Scientist: The target is a ChrR-like cupin domain-containing protein from Thermoactinomycetaceae.

Target sequence: MNKPYVIRHSERDHIPMGHGVKISYLRKCADDYSILLQMDAQGQFPVHHDIGGKEIFVIDGEITVGKEKLNRGDYYYLPLGTNSPVTTSTGCTLLISSMKSM

Starting minibinder: GREERLRRVREIADEAETPEELYDGLRAYLMDYARERVDIEKNPLVRMAIELFIGYGEENRGSDDPEAYKANLSDIAEAALDVVARQ

Computed backbone of the complex, before any changes:
């Protein structure tokens, strides 16, 4: 049974993924997850096919996803079977969620 | 442990004569290492690390700065191997 929980800013793990990309796990349930993703300026994060759709919410900075430019507060949905690299000129902080059953 | 993973990445990078050889060598090592230790399909963090490696490696292999490609791809491979090892 899932229960509510808090992850305080000071408690977040920062998992280096290399080349200026770091992630923090917020939620993991079977195949589903929510992460905080941080990229340095001029960074890129490729998005390959996954077993579920992805949601991207821009917390800070600017990103380009496919042909769309997104700013703080913007939301982007990547359906199952799509591949849209994420790039940033400024650096960014993103909330990324993936859910298989969506 | 980690020292051995770092040594293997450096060996592969030093022996590679082309960006394709570098990518293929590191990819093979990463995938073999991961498959022996985790069920990749059931580990989203490992999948994400592998996706970052493959995506960077494929999209930047034609870069006009092969030394940057080598350094960046090696760094991503080392990080991905560390992610797997933590599982």
């Amino acid at each position: 049974m899932n229960k509510p929980y808090v992850i305080r800013h000071s408690e977040r793990d920062h998992i280096p993924m290399g080349h200026g990309v770091k992630i923090s796990y917020l939620r993991k349930c079977a195949d589903d997850y929510s992460i905080l993703l941080q990229m340095d300026a001029q960074g890129q994060f490729p998005v390959h096919h996954d077993i579920g759709g992805k949601e991207i919410f821009v917390i800070d900075g600017e990103i380009t996803v496919g042909k769309e430019k997104l700013n703080r507060g913007d939301y982007y949905y990547l359906p199952l079977g799509t591949n849209s690299p994420v790039t940033t000129s400024t650096g960014c902080t993103l909330l990324i969620s993936s859910m298989k059953s969506m | 442990g980690r020292e051995e993973r770092l040594r293997r990445v450096r060996e592969i990078a030093d022996e590679a004569e082309t960006p394709e050889e570098l990518y293929d060598g590191l990819r093979a090592y990463l995938m073999d290492y991961a498959r022996e230790r985790v069920d990749i399909e059931k580990n989203p963090l490992v999948r994400m690390a592998i996706e970052l490696f493959i995506g960077y490696g494929e999209e930047n292999r034609g870069s006009d700065d092969p030394e940057a490609y080598k350094a960046n791809l090696s760094d991503i491979a080392e990080a991905a191997l560390d992610v797997v090892a933590r599982q």

All the structures and outcomes discussed here are model predictions, and none is an experimental measurement.

What does G55T do in the binder's helix 3?

Colleague: It scores level with the parent. Glycine's backbone hydrogen bond to target H48 gives way to threonine resting against target P46. Binder E59 gains a hydrogen bond to target Q44, while binder N72 loses one to target H19. These exchanges may cancel, and glycine stays.

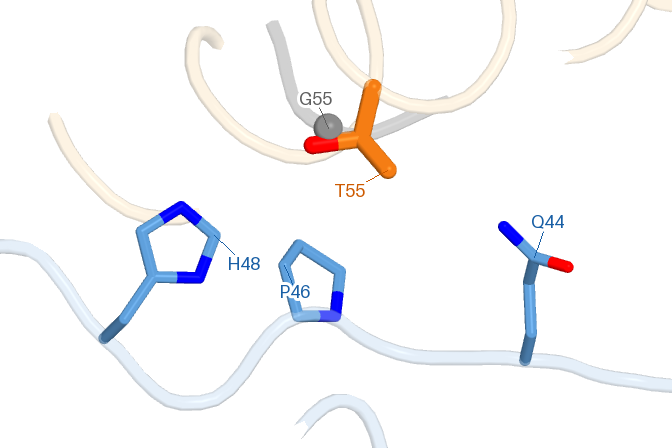
G55T near target Q44, P46 and H48, with the old residue gray, the new one orange and target residues blue. Each close-up shows one of several predicted models, with close polar atoms joined by dashes; a bond that most other predictions lack is treated as absent in the text.

Scientist: And A79I, in helix 4?

Colleague: That scores far below the parent. Alanine lies against target M17, and with isoleucine no reliable pose emerges. There may be too little room for a branched side chain.

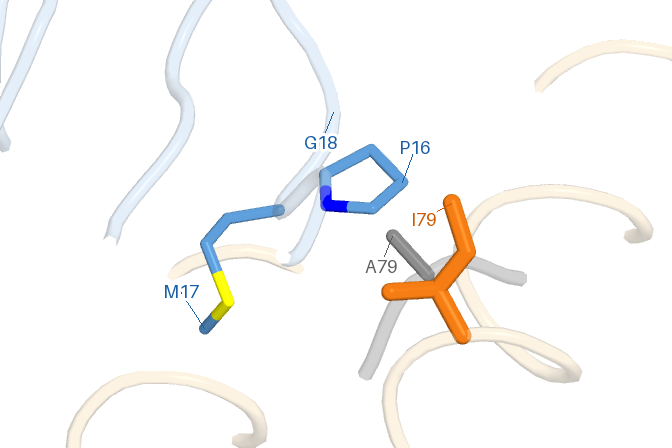
A79I beside target P16, M17 and G18.

Scientist: How does P44K in helix 3 fare?

Colleague: It scores below the parent. Proline contacts target K28 and Y33, whereas the lysine variant cannot be placed with confidence. A positive charge near target K28 may be unwelcome.

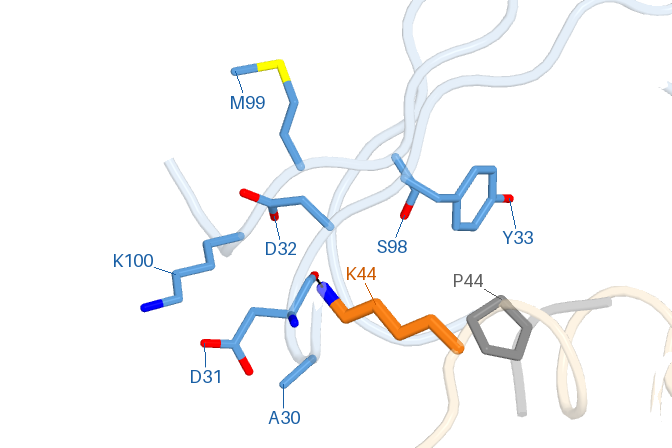
P44K with target D31, D32, Y33 and K100.

Scientist: What about E58R, on the same helix?

Colleague: The score hardly moves. Glutamate only grazes target H48 and arginine finds no lasting partner, which suggests that charge matters little at this edge.

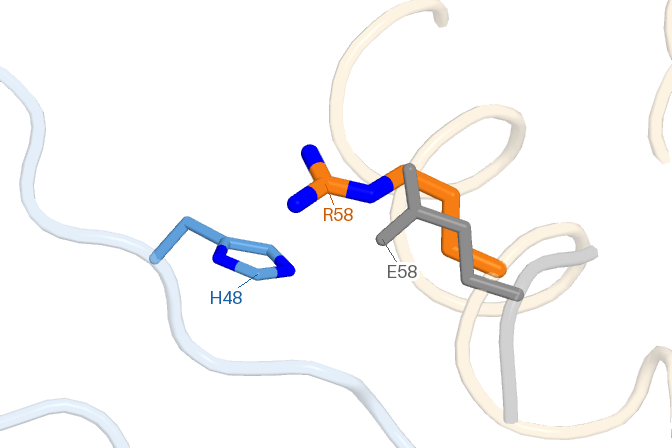
E58R and target H48.

Scientist: And L52V, also in helix 3?

Colleague: It scores about even with the parent. Leucine reaches target M17, V21, F45 and P46, while the shorter valine keeps only F45. The contacts do not explain why this costs so little.

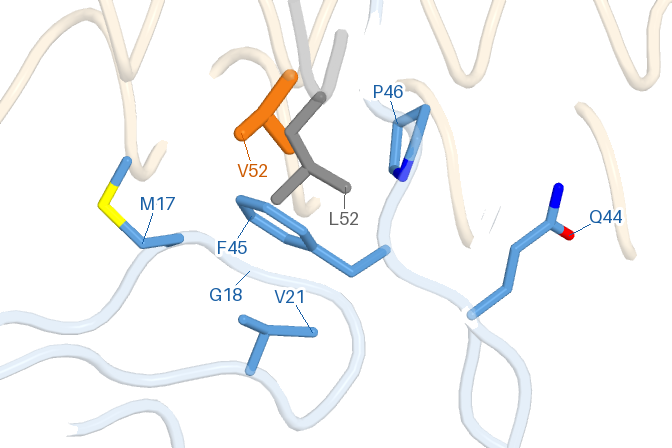
L52V among target M17, V21, F45 and P46.

Scientist: What happens next door with E51D?

Colleague: This variant scores above the parent and takes its place. Glutamate forms a salt bridge with target K54 but also sits near the like charge of target D50. Aspartate gives up both, stays against target H48 and hydrogen-bonds to the backbone of target H49. The shorter acid plausibly fits this loop with less repulsion.

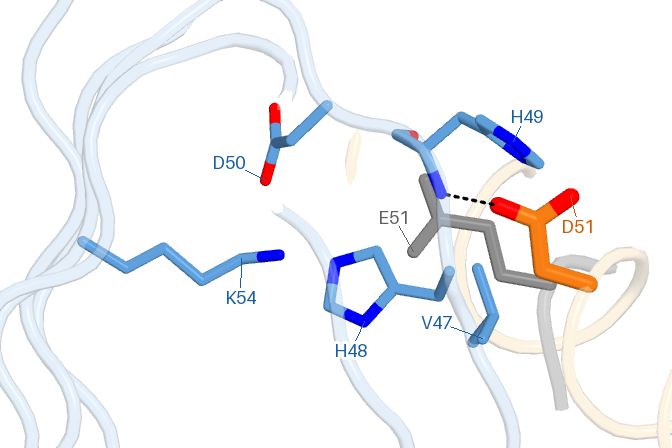
E51D with target H48, H49, D50 and K54.

Scientist: From there, what does D51Q+Y56L do in helix 3?

Colleague: The pair scores below the parent. Glutamine loses the bond to target H49 and merely brushes that loop. Leucine keeps tyrosine's contact with target H19 and adds target Q44 and P46, but binder D75 loses its bond to the H19 backbone. Lost hydrogen bonds may be the cause, though neither replacement can be blamed alone.

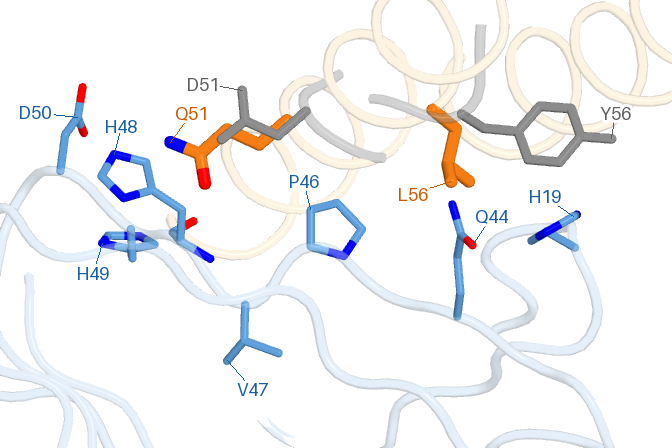
D51Q+Y56L with target H19, Q44, P46, H48 and H49.

Scientist: And L52S+D75T, spanning helices 3 and 4?

Colleague: Its score falls far below the parent's. Leucine had covered target M17, F45 and P46, and aspartate had bonded to the backbone of target H19; now there is no dependable pose. Disturbing both may be too much.

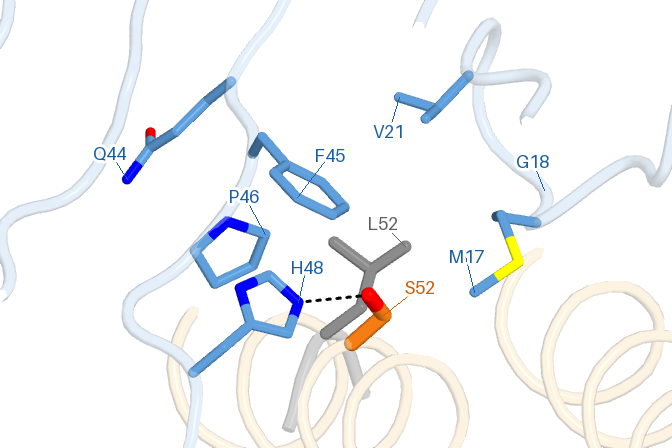
L52S near target M17, F45 and P46.

Scientist: What about D75E by itself?

Colleague: It scores much like the parent, so aspartate stays. The longer glutamate trades the bond to target H19 for contact with target G18, and binder L52 slips off target P46. That hydrogen bond appears dispensable.

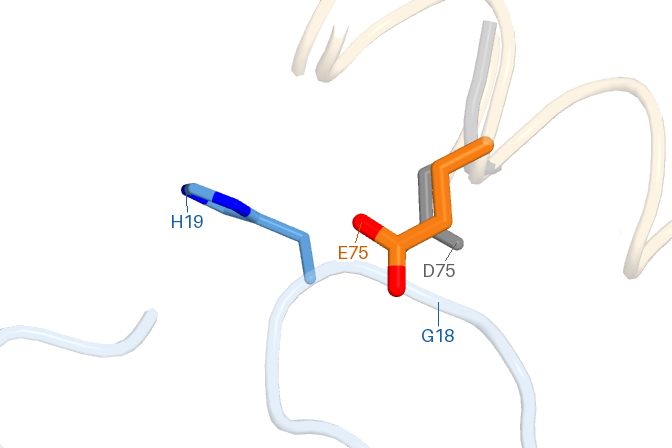
D75E beside target G18 and H19.

Scientist: How does P44K+I76L come out?

Colleague: Far below the parent. Proline had touched target Y33, and isoleucine in helix 4 had lain against target G18 and H19, but the variant's placement is uncertain. P44K already hurts alone in an earlier parent, so leucine's share is unclear.

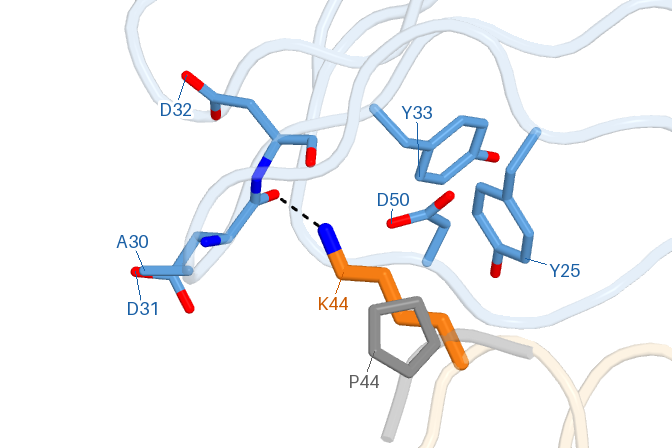
P44K with target Y25, D32, Y33 and D50.

Scientist: And L45I+L52Y, both in helix 3?

Colleague: This scores far above the parent, and both replacements carry forward. Isoleucine keeps target I15, I23 and Y25, drops M17 and makes a backbone hydrogen bond to Y25. Tyrosine retains leucine's contacts with target M17, F45 and P46, adds V21 and hydrogen-bonds to the G18 backbone. Binder M48 also regains target I23. A ring with a polar tip seems suited to a hydrophobic patch edged by backbone, but the gain belongs to the pair.

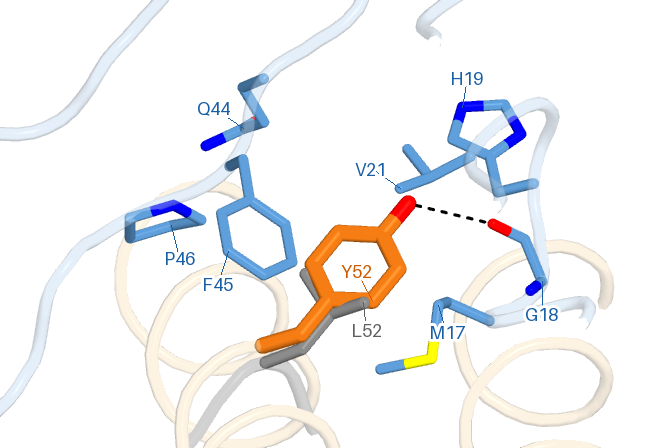
L52Y among target M17, G18, V21, F45 and P46.

Scientist: What does M48G+I54E do on that helix?

Colleague: It scores far below the parent. Methionine nestles against target I23, Y33 and I35, while glycine only skims target I15 and Y25. The pose shifts, with binder P44 losing target Y33 and binder I45 losing target I15 and I23. Position 54 has no steady contact either way, so the missing methionine is the likelier cause, though it is not isolated.

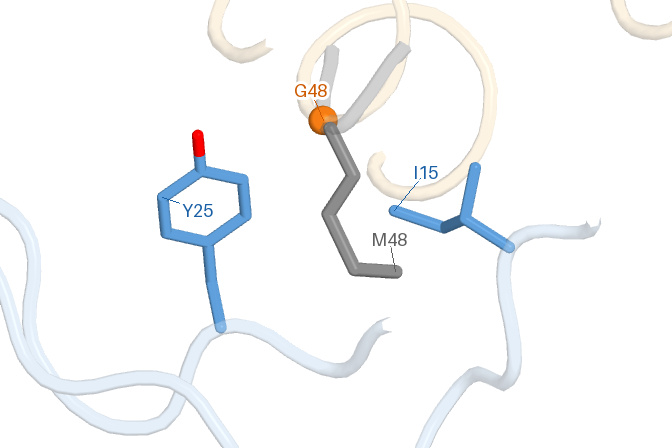
M48G near target I15 and Y25, with the old binder laid onto the new pose.

Scientist: And G55F?

Colleague: Phenylalanine scores above glycine, giving a new parent. Glycine scarcely reaches target Q44, whereas the ring lies across target Q44, P46 and P85, although binder M48 loses target I23. Aromatic rings often stack well on prolines, and this one probably covers surface that the earlier threonine could not reach.

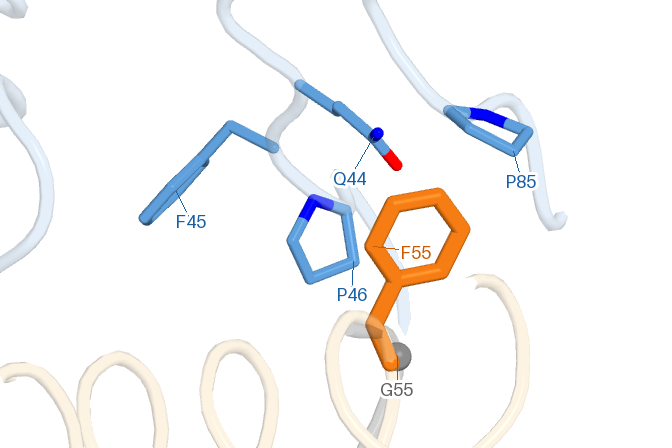
G55F with target Q44, P46 and P85.

Scientist: What about Y52R?

Colleague: It scores below the parent. Arginine still contacts target V21, F45 and P46, and hydrogen-bonds to the backbones of target M17, G18 and Q44. Binder M48 gains target I23 and F45, but binder positions 45 and 52 both stop packing against target M17. The extra bonds may not repay putting a charge in hydrophobic surroundings.

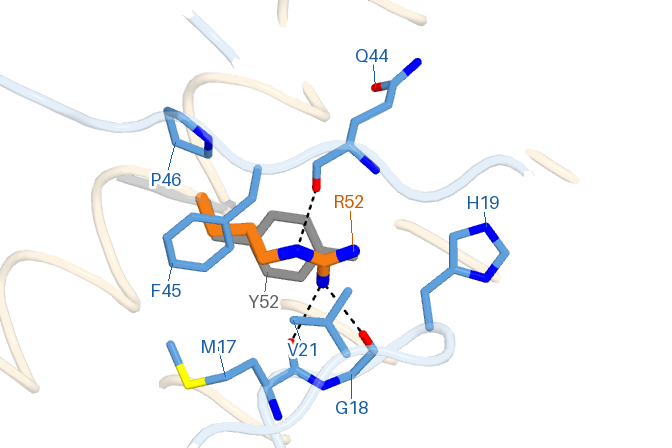
Y52R among target M17, G18, V21, Q44 and F45.

Scientist: How does P44L compare?

Colleague: It scores on a par with the parent, and proline stays. Leucine keeps target Y33 and adds Y25, while binder Y56 picks up target Q44. The earlier trouble here therefore seems to come from lysine rather than from losing proline.

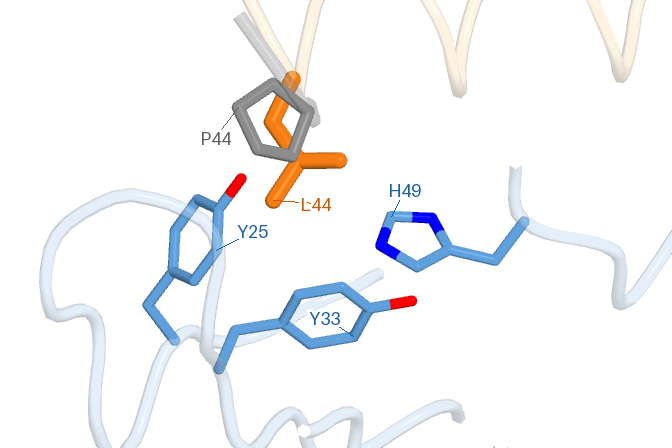
P44L near target Y25, Y33 and H49.

Scientist: And N72L, in helix 4?

Colleague: That one scores below the parent. Both side chains touch target H19, but only asparagine hydrogen-bonds to it. That bond may matter here, since the score drops despite new contacts from binder M48, Y52 and Y56 to target F45, G18 and Q44, respectively.

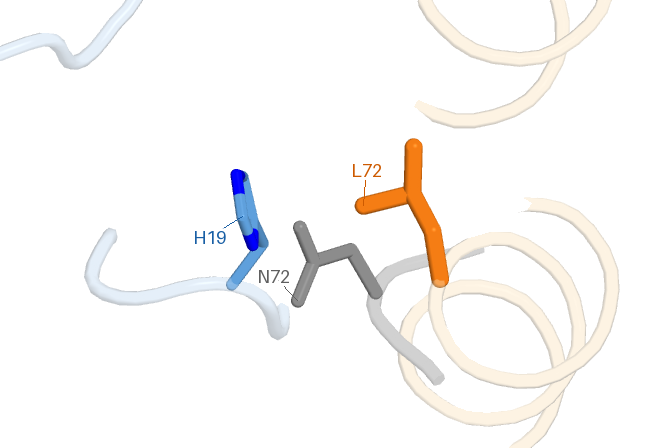
N72L beside target H19.

Scientist: What does N60Q+R86H do?

Colleague: The score is essentially unchanged, and the parent stands. In helix 3, asparagine's hydrogen bond to target Q44 fades to a glancing touch. In helix 4, histidine loses arginine's salt bridge with target D13. Both interactions appear to contribute little.

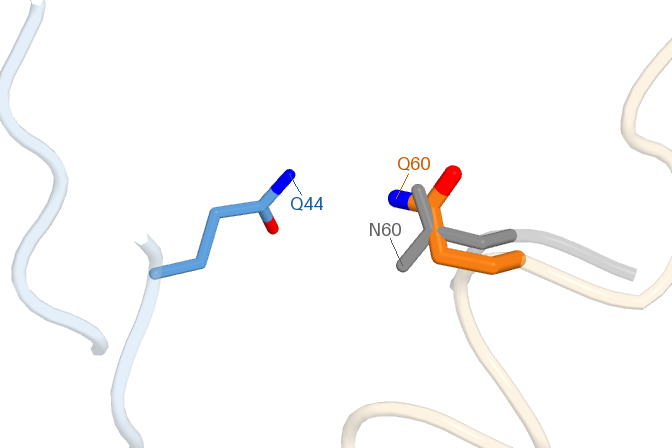
N60Q and target Q44.

Scientist: And Y52G?

Colleague: It scores below the parent. Without the ring, contact with target M17 and V21 and the bond to G18 vanish, leaving only a faint touch on F45 and P46. Binder I45 loses target M17 and binder M48 loses target I35, so tyrosine may also help seat its neighbours.

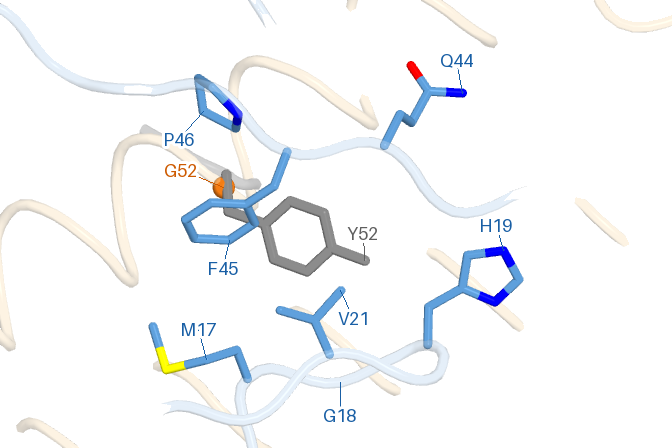
Y52G among target M17, G18, V21, F45 and P46.

Scientist: Which design is best overall?

Colleague: The one carrying L45I+E51D+L52Y+G55F. It scores far above the start, and its predicted interface is confident.

Final sequence: GREERLRRVREIADEAETPEELYDGLRAYLMDYARERVDIEKNPIVRMAIDYFIFYGEENRGSDDPEAYKANLSDIAEAALDVVARQ

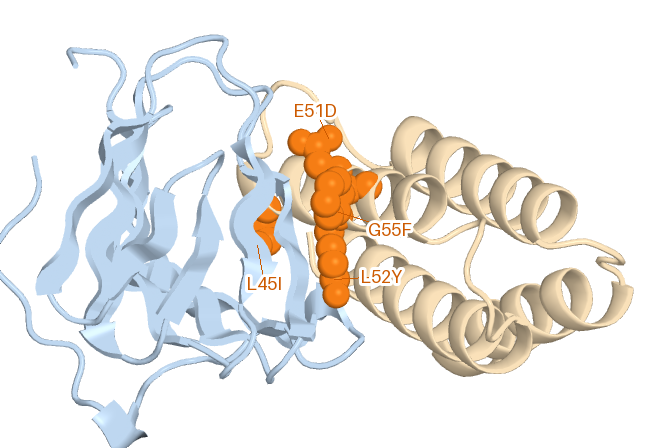
The whole final complex, with the target pale blue, the binder pale orange and side chains that differ from the start as orange spheres.

Scientist: So what does this target want from a binder?

Colleague: The predictions favor a largely hydrophobic face on helix 3. Binder I45 covers target I15, M17, I23 and Y25, and binder M48 reaches target Y33 and I35. Tyrosine at 52 combines packing around target F45 with a bond to the G18 backbone, and phenylalanine at 55 covers target P46 and P85. Around that core, they favor a short acid at 51 beside target H48, asparagine at 72 bonded to target H19, and a small side chain at 79 against target M17.

They disfavor lysine at 44, arginine or glycine at 52, leucine at 72, isoleucine at 79 and, probably, removing the side chain at 48. Binder positions 58, 60 and 86 look more forgiving.